Antibody mutants against ADP-L-glycero-D-manno-heptose-6-epimerase

Target, ADP-L-glycero-D-manno-heptose-6-epimerase (residues unprefixed): MKCLVTGGAGFIGSHIIRHLLECGYETICFDNFDPTYDINTKKGNISPFLENNNFELIEGDVRDRELLKKAITDIDYIFDEAAVV

Starting Fv, the first reference (heavy chain H: and light chain L:, each numbered sequentially): VH: QVQLQQPGAELVKPGTSMKLSCKASGYTFTSYNMHWVKQRPGQGLEWIGMIYYGAGIAKYNENFKSKATLTVDKSSSTAYMQFSSLTSEDSAVYYCVRGPQFLFSEPKYLDYWGQGTTLTVSS VL: DIVLTQSPASLAVSLGQRATISCRASESVIKFGYDSLHWYQQKPGQPPKLLIFRASNRESGIPVRFSGSGSRTDFTLTINPVEADDVATYYCHQNVKDPQTFGSGTKLEIK

Predicted starting complex, target first:
């Protein structure tokens, strides 16, 4: 089971990732780490996952349509938690 | 053309700290992560760690956590590895190596290597 | 840590013959459904160069005489036919589990 969470380093997104990883799912965090939000909080939210073999991080913006199309290739479930402001 | 520019050689005394640079050009710096690899003379390759370009999130081989600190400066497209308290065991060639972000369709890992910096720690 | 055991440590092959290099992983290197096992060539005085990614995919510009095969824990790099330019050390590499690790290398020589 392959999952991708946009905004995955945010509060809601990281809780979804934790649950997915606890279920044994292969899970990708897609997040741009926008500095207008507390970047250290985002780093802290995903730091527990960095050593998990089922976890990967993609740094990117959901507005980058080419990167997003590549990132969602072969993904079974997408959780869209990115804030576009 | 892709370039990863590293100083060719550095000679330092034991107990010092120093910072190795890896300046990237010829590609979109933000589309790749940077890795560092150690190779002692006549020996194999040892992964030190990697750093994500944006947030500066670093992952380390446990054997190097107390020895090396990885940073990146996005504005200059330069990655750095800082050593703490060098010993003769740190004498080696150090490569910076780019790797694309993980993508199922294009997972090419460690696809371009710098020429390496030969670090010699000698009293 | 995942240990990658390469064999042989050195190999001498006549020009035009086949060279076969083995890499065995101490545990599965499958990540997200793909074999996360890669092959590099290192010539003396040069950095390593990517040859094969994900067990069997040839990097752009790599001659077809280089091929990779295997899955999960057992992998093979094949060079056929061997040419003089192939004198180098070859390394396998896994990036499924941190720390990423390399095999100890196989030196290829022309006999």
């Amino acid at each position: 089971m392959k999952c991708l969470v946009t905004g995955g380093a945010g509060f809601i997104g990281s809780h979804i990732i934790r649950h997915l990883l606890e279920c044994g799912y292969e899970t990708i965090c897609f997040d741009n780490f926008d500095p207008t939000y507390d970047i250290n909080t985002k780093k802290g939210n995903i730091s527990p996952f960095l050593e998990n073999n089922n976890f990967e991080l993609i740094e990117g913006d959901v507005r980058d349509r080419e990167l997003l199309k590549k990132a969602i290739t072969d993904i079974d479930y997408i959780f869209d938690e990115a804030a576009v402001v | 053309q892709v370039q990863l520019q590293q100083p060719g050689a550095e000679l330092v005394k034991p107990g010092t700290s120093m910072k190795l640079s890896c300046k990237a050009s010829g590609y979109t710096f933000t589309s790749y992560n940077m890795h560092w690899v150690k190779q002692r003379p006549g020996q194999g390759l040892e992964w030190i760690g990697m750093i994500y370009y944006g947030a500066g999130i670093a992952k380390y081989n446990e054997n190097f956590k107390s020895k090396a600190t990885l940073t990146v400066d996005k504005s200059s497209s330069t990655a750095y590895m800082q050593f703490s308290s060098l010993t003769s065991e740190d004498s080696a060639v150090y490569y910076c190596v780019r790797g694309p972000q993980f993508l199922f369709s294009e997972p090419k890992y460690l696809d371009y290597w710098g020429q390496g910096t030969t670090l010699t720690v000698s009293s | 840590d995942i240990v990658l055991t390469q064999s042989p440590a050195s190999l001498a092959v006549s020009l035009g013959q086949r060279a076969t290099i083995s890499c065995r992983a101490s545990e599965s290197v499958i990540k997200f459904g793909y074999d996360s096992l890669h092959w590099y060539q290192q010539k003396p005085g040069q950095p390593p160069k990517l040859l094969i990614f994900r067990a069997s995919n040839r990097e752009s510009g790599i001659p077809v005489r280089f091929s990779g095969s295997g899955s999960r824990t057992d992998f093979t790099l094949t060079i056929n036919p061997v040419e003089a330019d192939d004198v180098a050390t070859y390394y396998c590499h896994q990036n499924v589990k941190d720390p990423q690790t390399f095999g100890s290398g196989t030196k290829l020589e022309i006999k």

All structures and effects described here are computed, and none has been confirmed by experiment.

The first mutant combines H:G56E, H:K59V and H:S105R, and comes out far behind in the prediction. H:Arg105 lies against Thr73 as the serine did, and H:Glu56 only grazes Lys43. H:Val59 gives up a faint contact with Leu50, while H:Ile57 trades Phe33 for Ile46. These small shifts do not explain so large a loss.

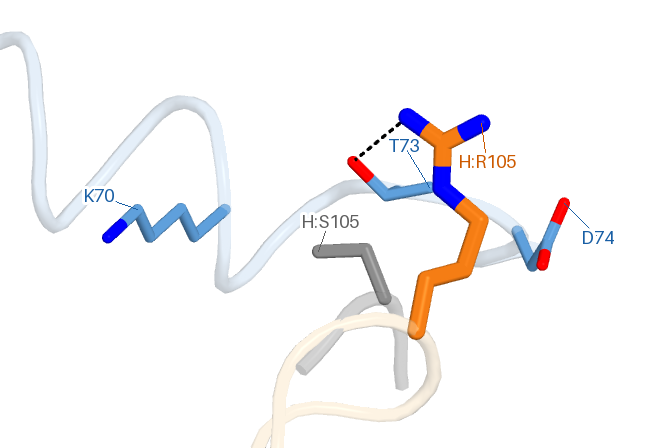
H:S105R beside Lys70, Thr73 and Asp74, with the old side chain gray, the new one orange and target residues blue. The close-ups each come from a single predicted structure, whose polar contacts are dashed; the text counts only contacts that most of the models share.

With H:Y52V, L:Y34W and L:D98A, the modelled interaction gets much weaker, and no reliable pose emerges. In the reference, H:Tyr52 rests on Leu57 and Glu59, whereas the light-chain positions lie only near Asp74 and Glu51. Valine may be too short to replace the ring, though the edits cannot be separated.

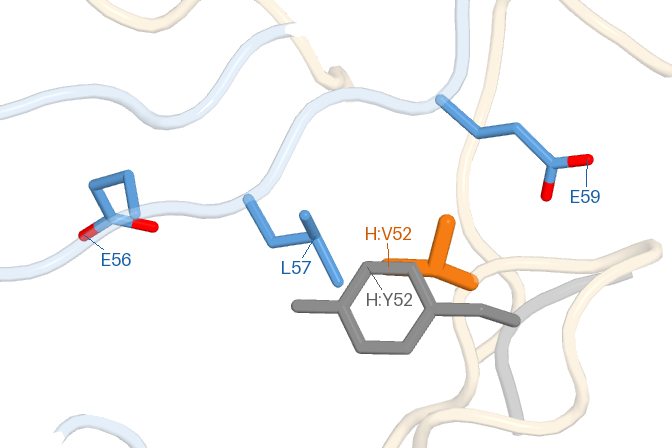
H:Y52V with Glu56, Leu57 and Glu59.

A mutant carrying H:A55S, H:F104P and L:G33S outperforms the reference in silico. H:Ser55 loses alanine's contact with Ile39 but keeps the backbone hydrogen bonds to Lys43 and Glu59, and its hydroxyl also bonds to Glu59. L:Ser33 forms a hydrogen bond to Lys2. H:Pro104 meets Ala71 in place of the phenylalanine's partners Lys2, Ile28, Asp74 and Ile75, and neighboring H:Leu103 now reaches Ile58 and Leu67. Small donors and acceptors beside charged groups, together with a stiffer CDR-H3, plausibly account for the gain. This mutant becomes the reference.

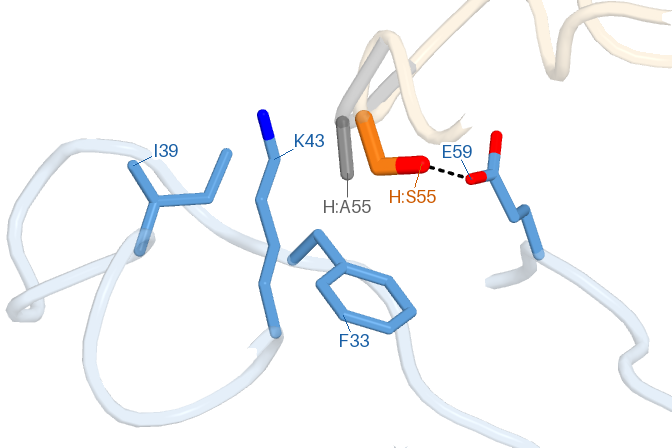
H:A55S among Phe33, Ile39, Lys43 and Glu59.

Introducing H:G56E, H:Q101R and H:S105G leaves the prediction essentially unchanged, and the reference stays. H:Arg101 retains the glutamine's hydrogen bond to the Glu59 backbone, while leaning on Leu67 instead of Ile58 and Glu59. H:Gly105 bonds to the Lys70 backbone through its own main chain. Preserving these anchors may be enough. H:Glu56 is evidently tolerable here.

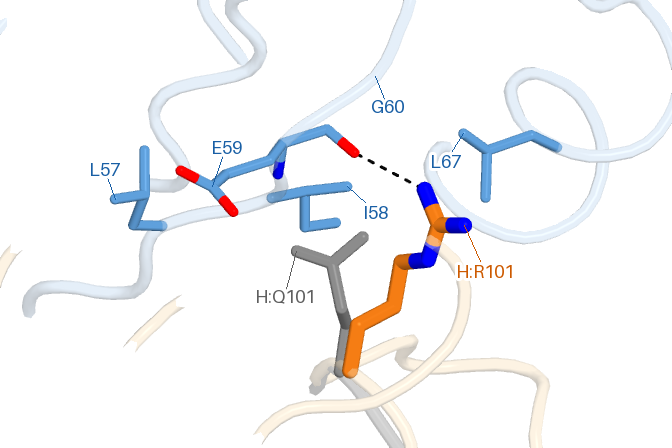
H:Q101R near Ile58, Glu59 and Leu67.

The set H:P104W, H:S105M and L:F32E is computed to be highly unfavorable. L:Phe32 had covered Lys2, Glu26, Thr27, Ile28 and Glu56. Glutamate forms a salt bridge with Lys2 but abandons the rest and sits near the like charge of Glu26. H:Trp104 turns from Ala71 to Lys2, H:Met105 lacks the bond to Lys70, and H:Phe102 takes over contacts from H:Leu103. A salt bridge seems poor compensation for all this lost fit.

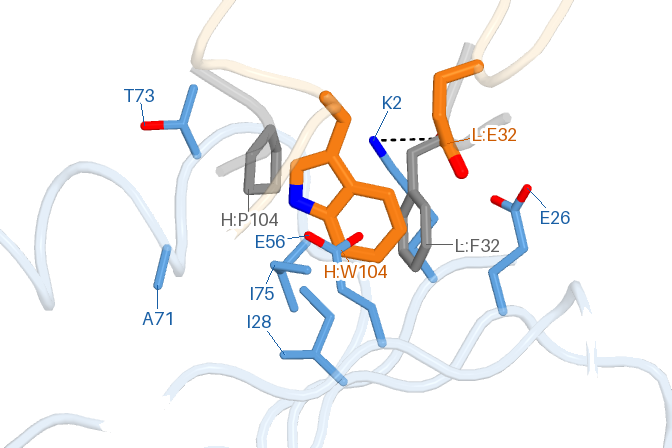
L:F32E and H:P104W with Lys2, Glu26, Ile28 and Ala71.

The next mutant, H:Y52N with H:L103V and L:Y34F, underperforms badly in silico and has no dependable pose. It removes the ring lying on Leu57 and Glu59, shortens the side chain spanning Ile58, Leu67, Lys70 and Ala71, and deletes the hydroxyl that now links L:Tyr34 to Asp74. Any of these could matter.

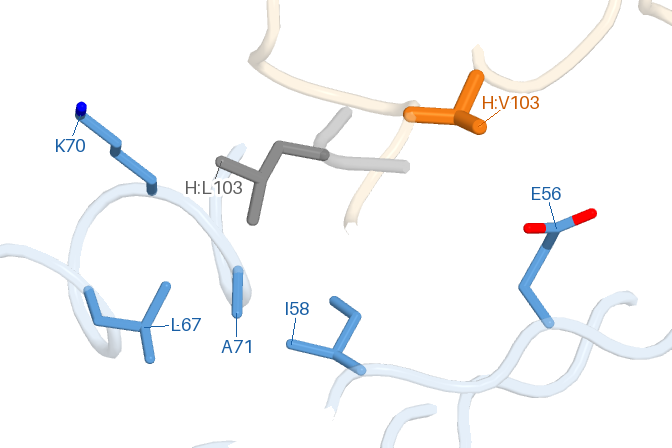
H:L103V with Ile58, Leu67, Lys70 and Ala71.

Together, H:G54K, H:S55K and L:K31Y make the modelled interaction far weaker. The antibody adopts a different pose. Both new lysines leave Glu59 and bond to Glu56 through their backbones, and L:Tyr31 loses the salt bridge that lysine made with Glu56. Long side chains probably cannot fit where the CDR-H2 backbone approaches Glu59, and the lost charge pair may contribute.

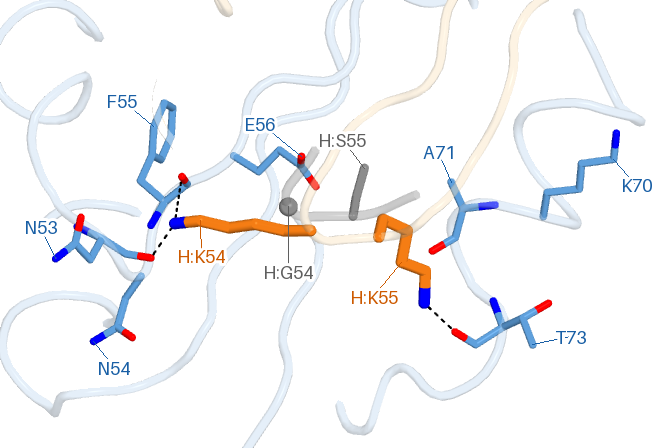
H:S55K and H:G54K near Phe55, Glu56 and Ala71, with the old binder laid onto the new pose.

With H:S55H, H:G56E and H:Q101K, the design falls well behind in the prediction. H:His55 reaches Ile39 and bonds to Glu59 through its side chain, but the backbone bond to Glu59 disappears. H:Lys101 keeps its hydrogen bond without the glutamine's packing, and H:Tyr52 slips off Glu59. H:Glu56 remains marginal, so a loosened hold on Glu59 is the likelier cause.

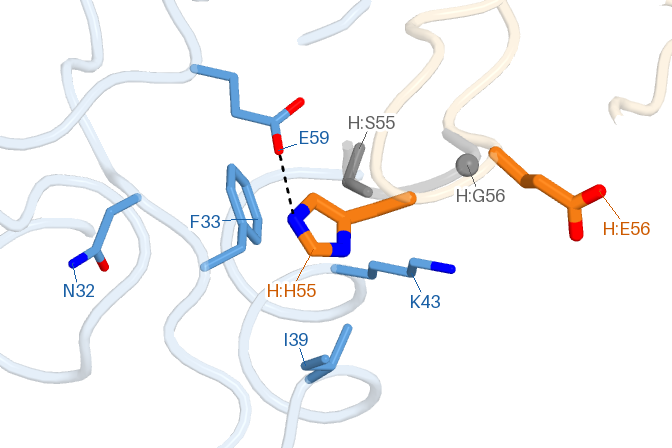
H:S55H and H:G56E beside Phe33, Ile39, Lys43 and Glu59.

The combination H:G56S, H:P104S and L:S33F proves strongly unfavorable in the calculation. H:Ser56 hardly engages the target. L:Phe33 touches Lys2 without serine's hydrogen bond, H:Ser104 leaves Ala71, and L:Lys31 loses its bonds to the backbones of Asn53 and Phe55. Undoing the proline's rigidity and the serine's polar contact may unsettle both loops.

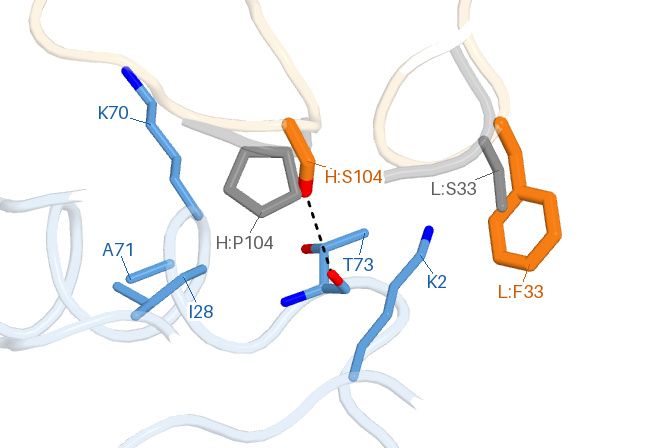
L:S33F and H:P104S with Lys2, Ile28, Lys70 and Ala71.

H:G56A, H:S105N and L:D98E perform about as well as the reference in silico and are not retained. Positions H:56 and L:98 stay at the fringe of the interface. H:Asn105 keeps Thr73 but loses the bond to Lys70, suggesting that this bond is dispensable. H:Phe102 replaces H:Leu103 against Ile58.

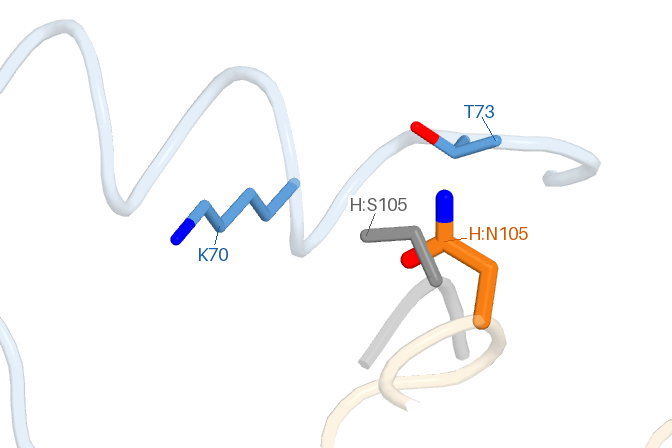
H:S105N next to Lys70 and Thr73.

For H:L103I, L:S36Q and L:D98S, the modelled interaction gets stronger. H:Ile103 retains only Lys70 among the leucine's partners, L:Gln36 makes no lasting contact, and L:Phe32 extends to Ile75. L:Ser98 removes a negative charge near Glu51, which could ease repulsion, although the contacts offer no clear explanation. These edits are carried forward into the new reference.

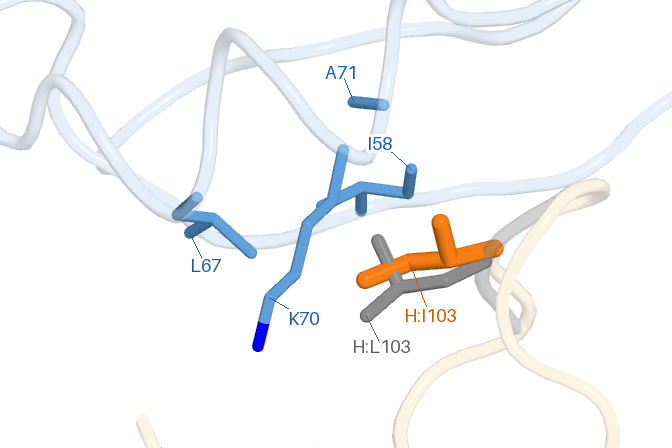
H:L103I with Ile58, Leu67, Lys70 and Ala71.

A mutant with H:G54N, H:I57L and H:E106Y comes out level in the prediction, so the reference is kept. H:Asn54 preserves the backbone bond to Glu59. H:Leu57 occupies the same patch of Phe33, Lys43 and Leu50 and adds Ile46. H:Tyr106 rests on Lys70 as glutamate did, implying that a negative charge is not required there.

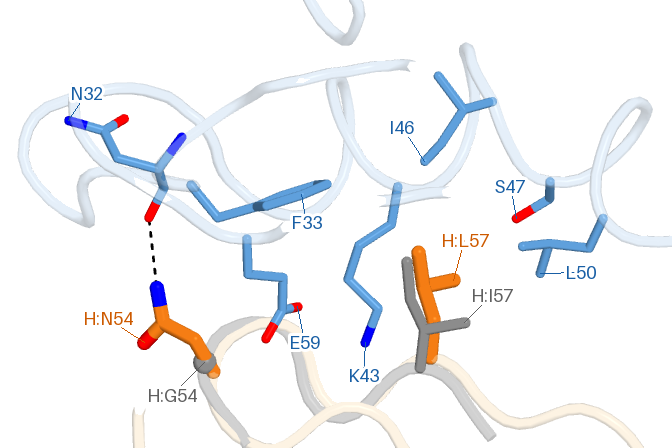
H:I57L and H:G54N among Phe33, Lys43, Ile46, Leu50 and Glu59.

Side chains shrink in H:I57V, H:F102G and H:S105G, and the mutant underperforms in silico. H:Val57 exchanges Phe33 for Leu57, H:Gly102 has no ring to lay on Glu56, and H:Gly105 releases Lys70 and Thr73. H:Ser55 also loses its bond to Lys43. Since glycine at H:105 was tolerated earlier, lost hydrophobic bulk at H:57 or H:102 is the more likely cause.

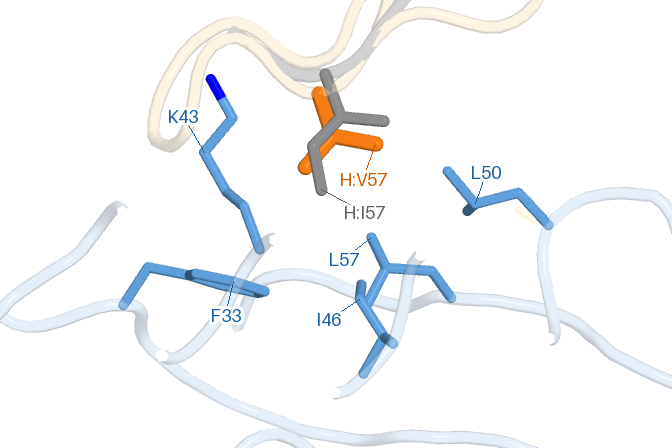
H:I57V with Phe33, Lys43, Leu50 and Leu57.

The edits H:E106L, L:F32Y and L:Y34R are jointly computed to be unfavorable. L:Tyr32 holds only Lys2, losing Glu26, Thr27, Ile28 and Ile75, perhaps because its hydroxyl does not fit this partly nonpolar site. L:Arg34 fails to reproduce the bond to Asp74 despite its complementary charge, and H:Leu106 merely brushes Lys70.

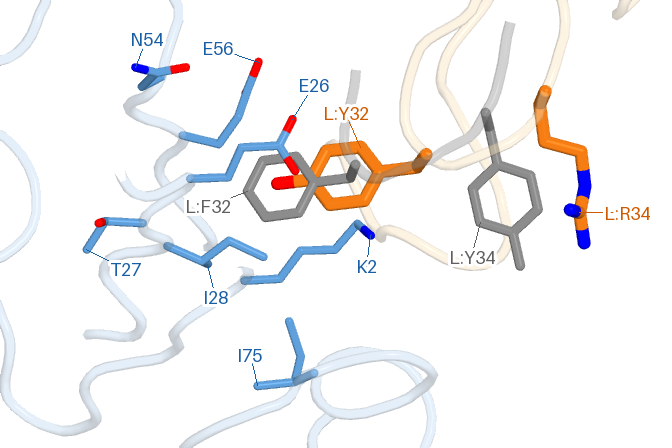
L:F32Y and L:Y34R near Lys2, Glu26, Ile28 and Ile75.

With H:G54N, H:Q101H and L:F32I, the design comes out behind in the prediction. H:Asn54 adds bonds to the Asn32 and Phe33 backbones, and H:His101 holds Glu59 but not Ile58. L:Ile32 keeps the backbone bond to Glu26 yet misses Thr27 and Ile75, while L:Lys31 loses its bond to Asn53. A branched side chain may cover this surface less well than a flat ring.

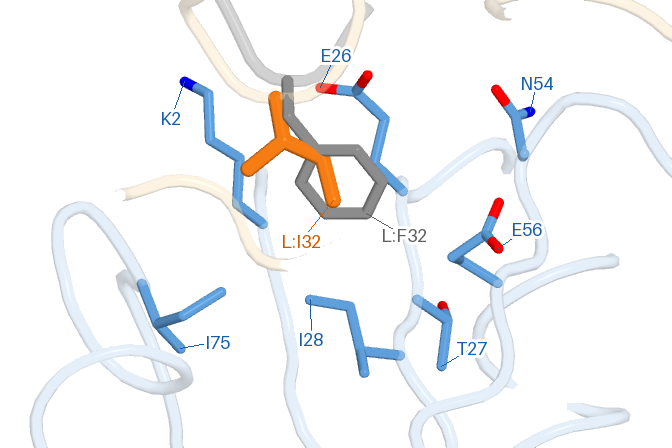
L:F32I with Lys2, Glu26, Thr27, Ile28 and Ile75.

The modelled interaction becomes much weaker with H:Y52E, H:F102W and L:F32M. H:Glu52 still touches Leu57 and Glu59, but brings its charge close to that of Glu59, where repulsion is likely. L:Met32 loses Thr27, Ile75 and the backbone bond to Glu26. H:Trp102 simply takes the phenylalanine's place on Glu56.

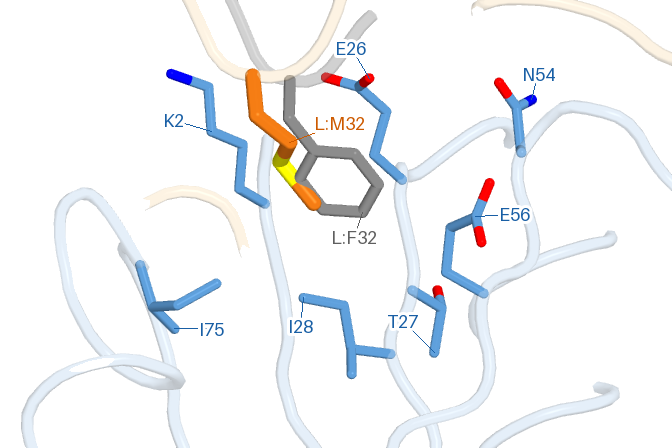
L:F32M beside Lys2, Glu26, Thr27, Ile28 and Ile75.

H:G54N, L:K31R and L:S98T are computed to be neutral and are not adopted. L:Arg31 preserves the salt bridge with Glu56 and the bond to Asn53, and adds one to the Phe55 backbone, so either basic residue appears to serve. H:Asn54 again keeps Glu59, and L:Thr98 stays peripheral. L:Phe32 loses Ile75, while H:Tyr52 gains a bond to Glu56.

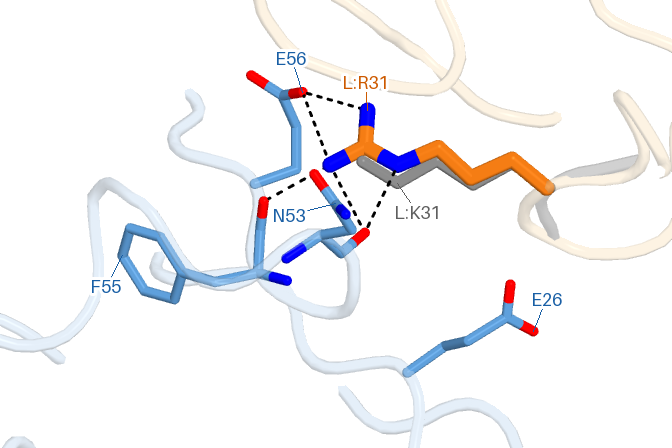
L:K31R with Asn53, Phe55 and Glu56.

The best design overall carries H:A55S, H:L103I, H:P104 in place of phenylalanine (H:F104P), L:G33S, L:S36Q and L:D98S. It comes out far ahead of the starting Fv in the prediction, with a confidently modelled interface.

Final sequence: VH: QVQLQQPGAELVKPGTSMKLSCKASGYTFTSYNMHWVKQRPGQGLEWIGMIYYGSGIAKYNENFKSKATLTVDKSSSTAYMQFSSLTSEDSAVYYCVRGPQFIPSEPKYLDYWGQGTTLTVSS VL: DIVLTQSPASLAVSLGQRATISCRASESVIKFSYDQLHWYQQKPGQPPKLLIFRASNRESGIPVRFSGSGSRTDFTLTINPVEADDVATYYCHQNVKSPQTFGSGTKLEIK

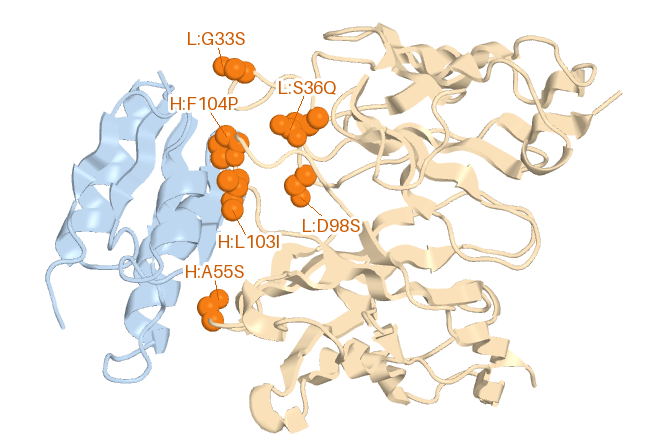
The final complex, with the target pale blue, the binder pale orange and side chains that differ from the start as orange spheres.

The predictions favor a binder that grips the target strand from Glu56 to Glu59 and covers the surface on both sides. Because edits always came in groups, each preference is an inference. Glu59 is best met by tyrosine at H:52, glycine or asparagine at H:54, serine at H:55, and glutamine or arginine at H:101. Isoleucine or leucine at H:57 suits the Phe33 and Leu50 patch. Glu56 pairs with lysine or arginine at L:31 and the ring of H:Phe102, while H:Ile103 and H:Pro104 lie against Lys70 and Ile28.

On the light chain, the favored arrangement spreads L:Phe32 from Lys2 and Glu26 to Ile28, with hydroxyls at L:33 and L:34 for Lys2 and Asp74. Positions H:56, H:106 and L:98 allow some variation. The predictions argue against replacing H:Tyr52 or L:Phe32, against bulky residues at H:55, H:104, H:105 or L:33, and against acidic side chains beside Glu26 or Glu59.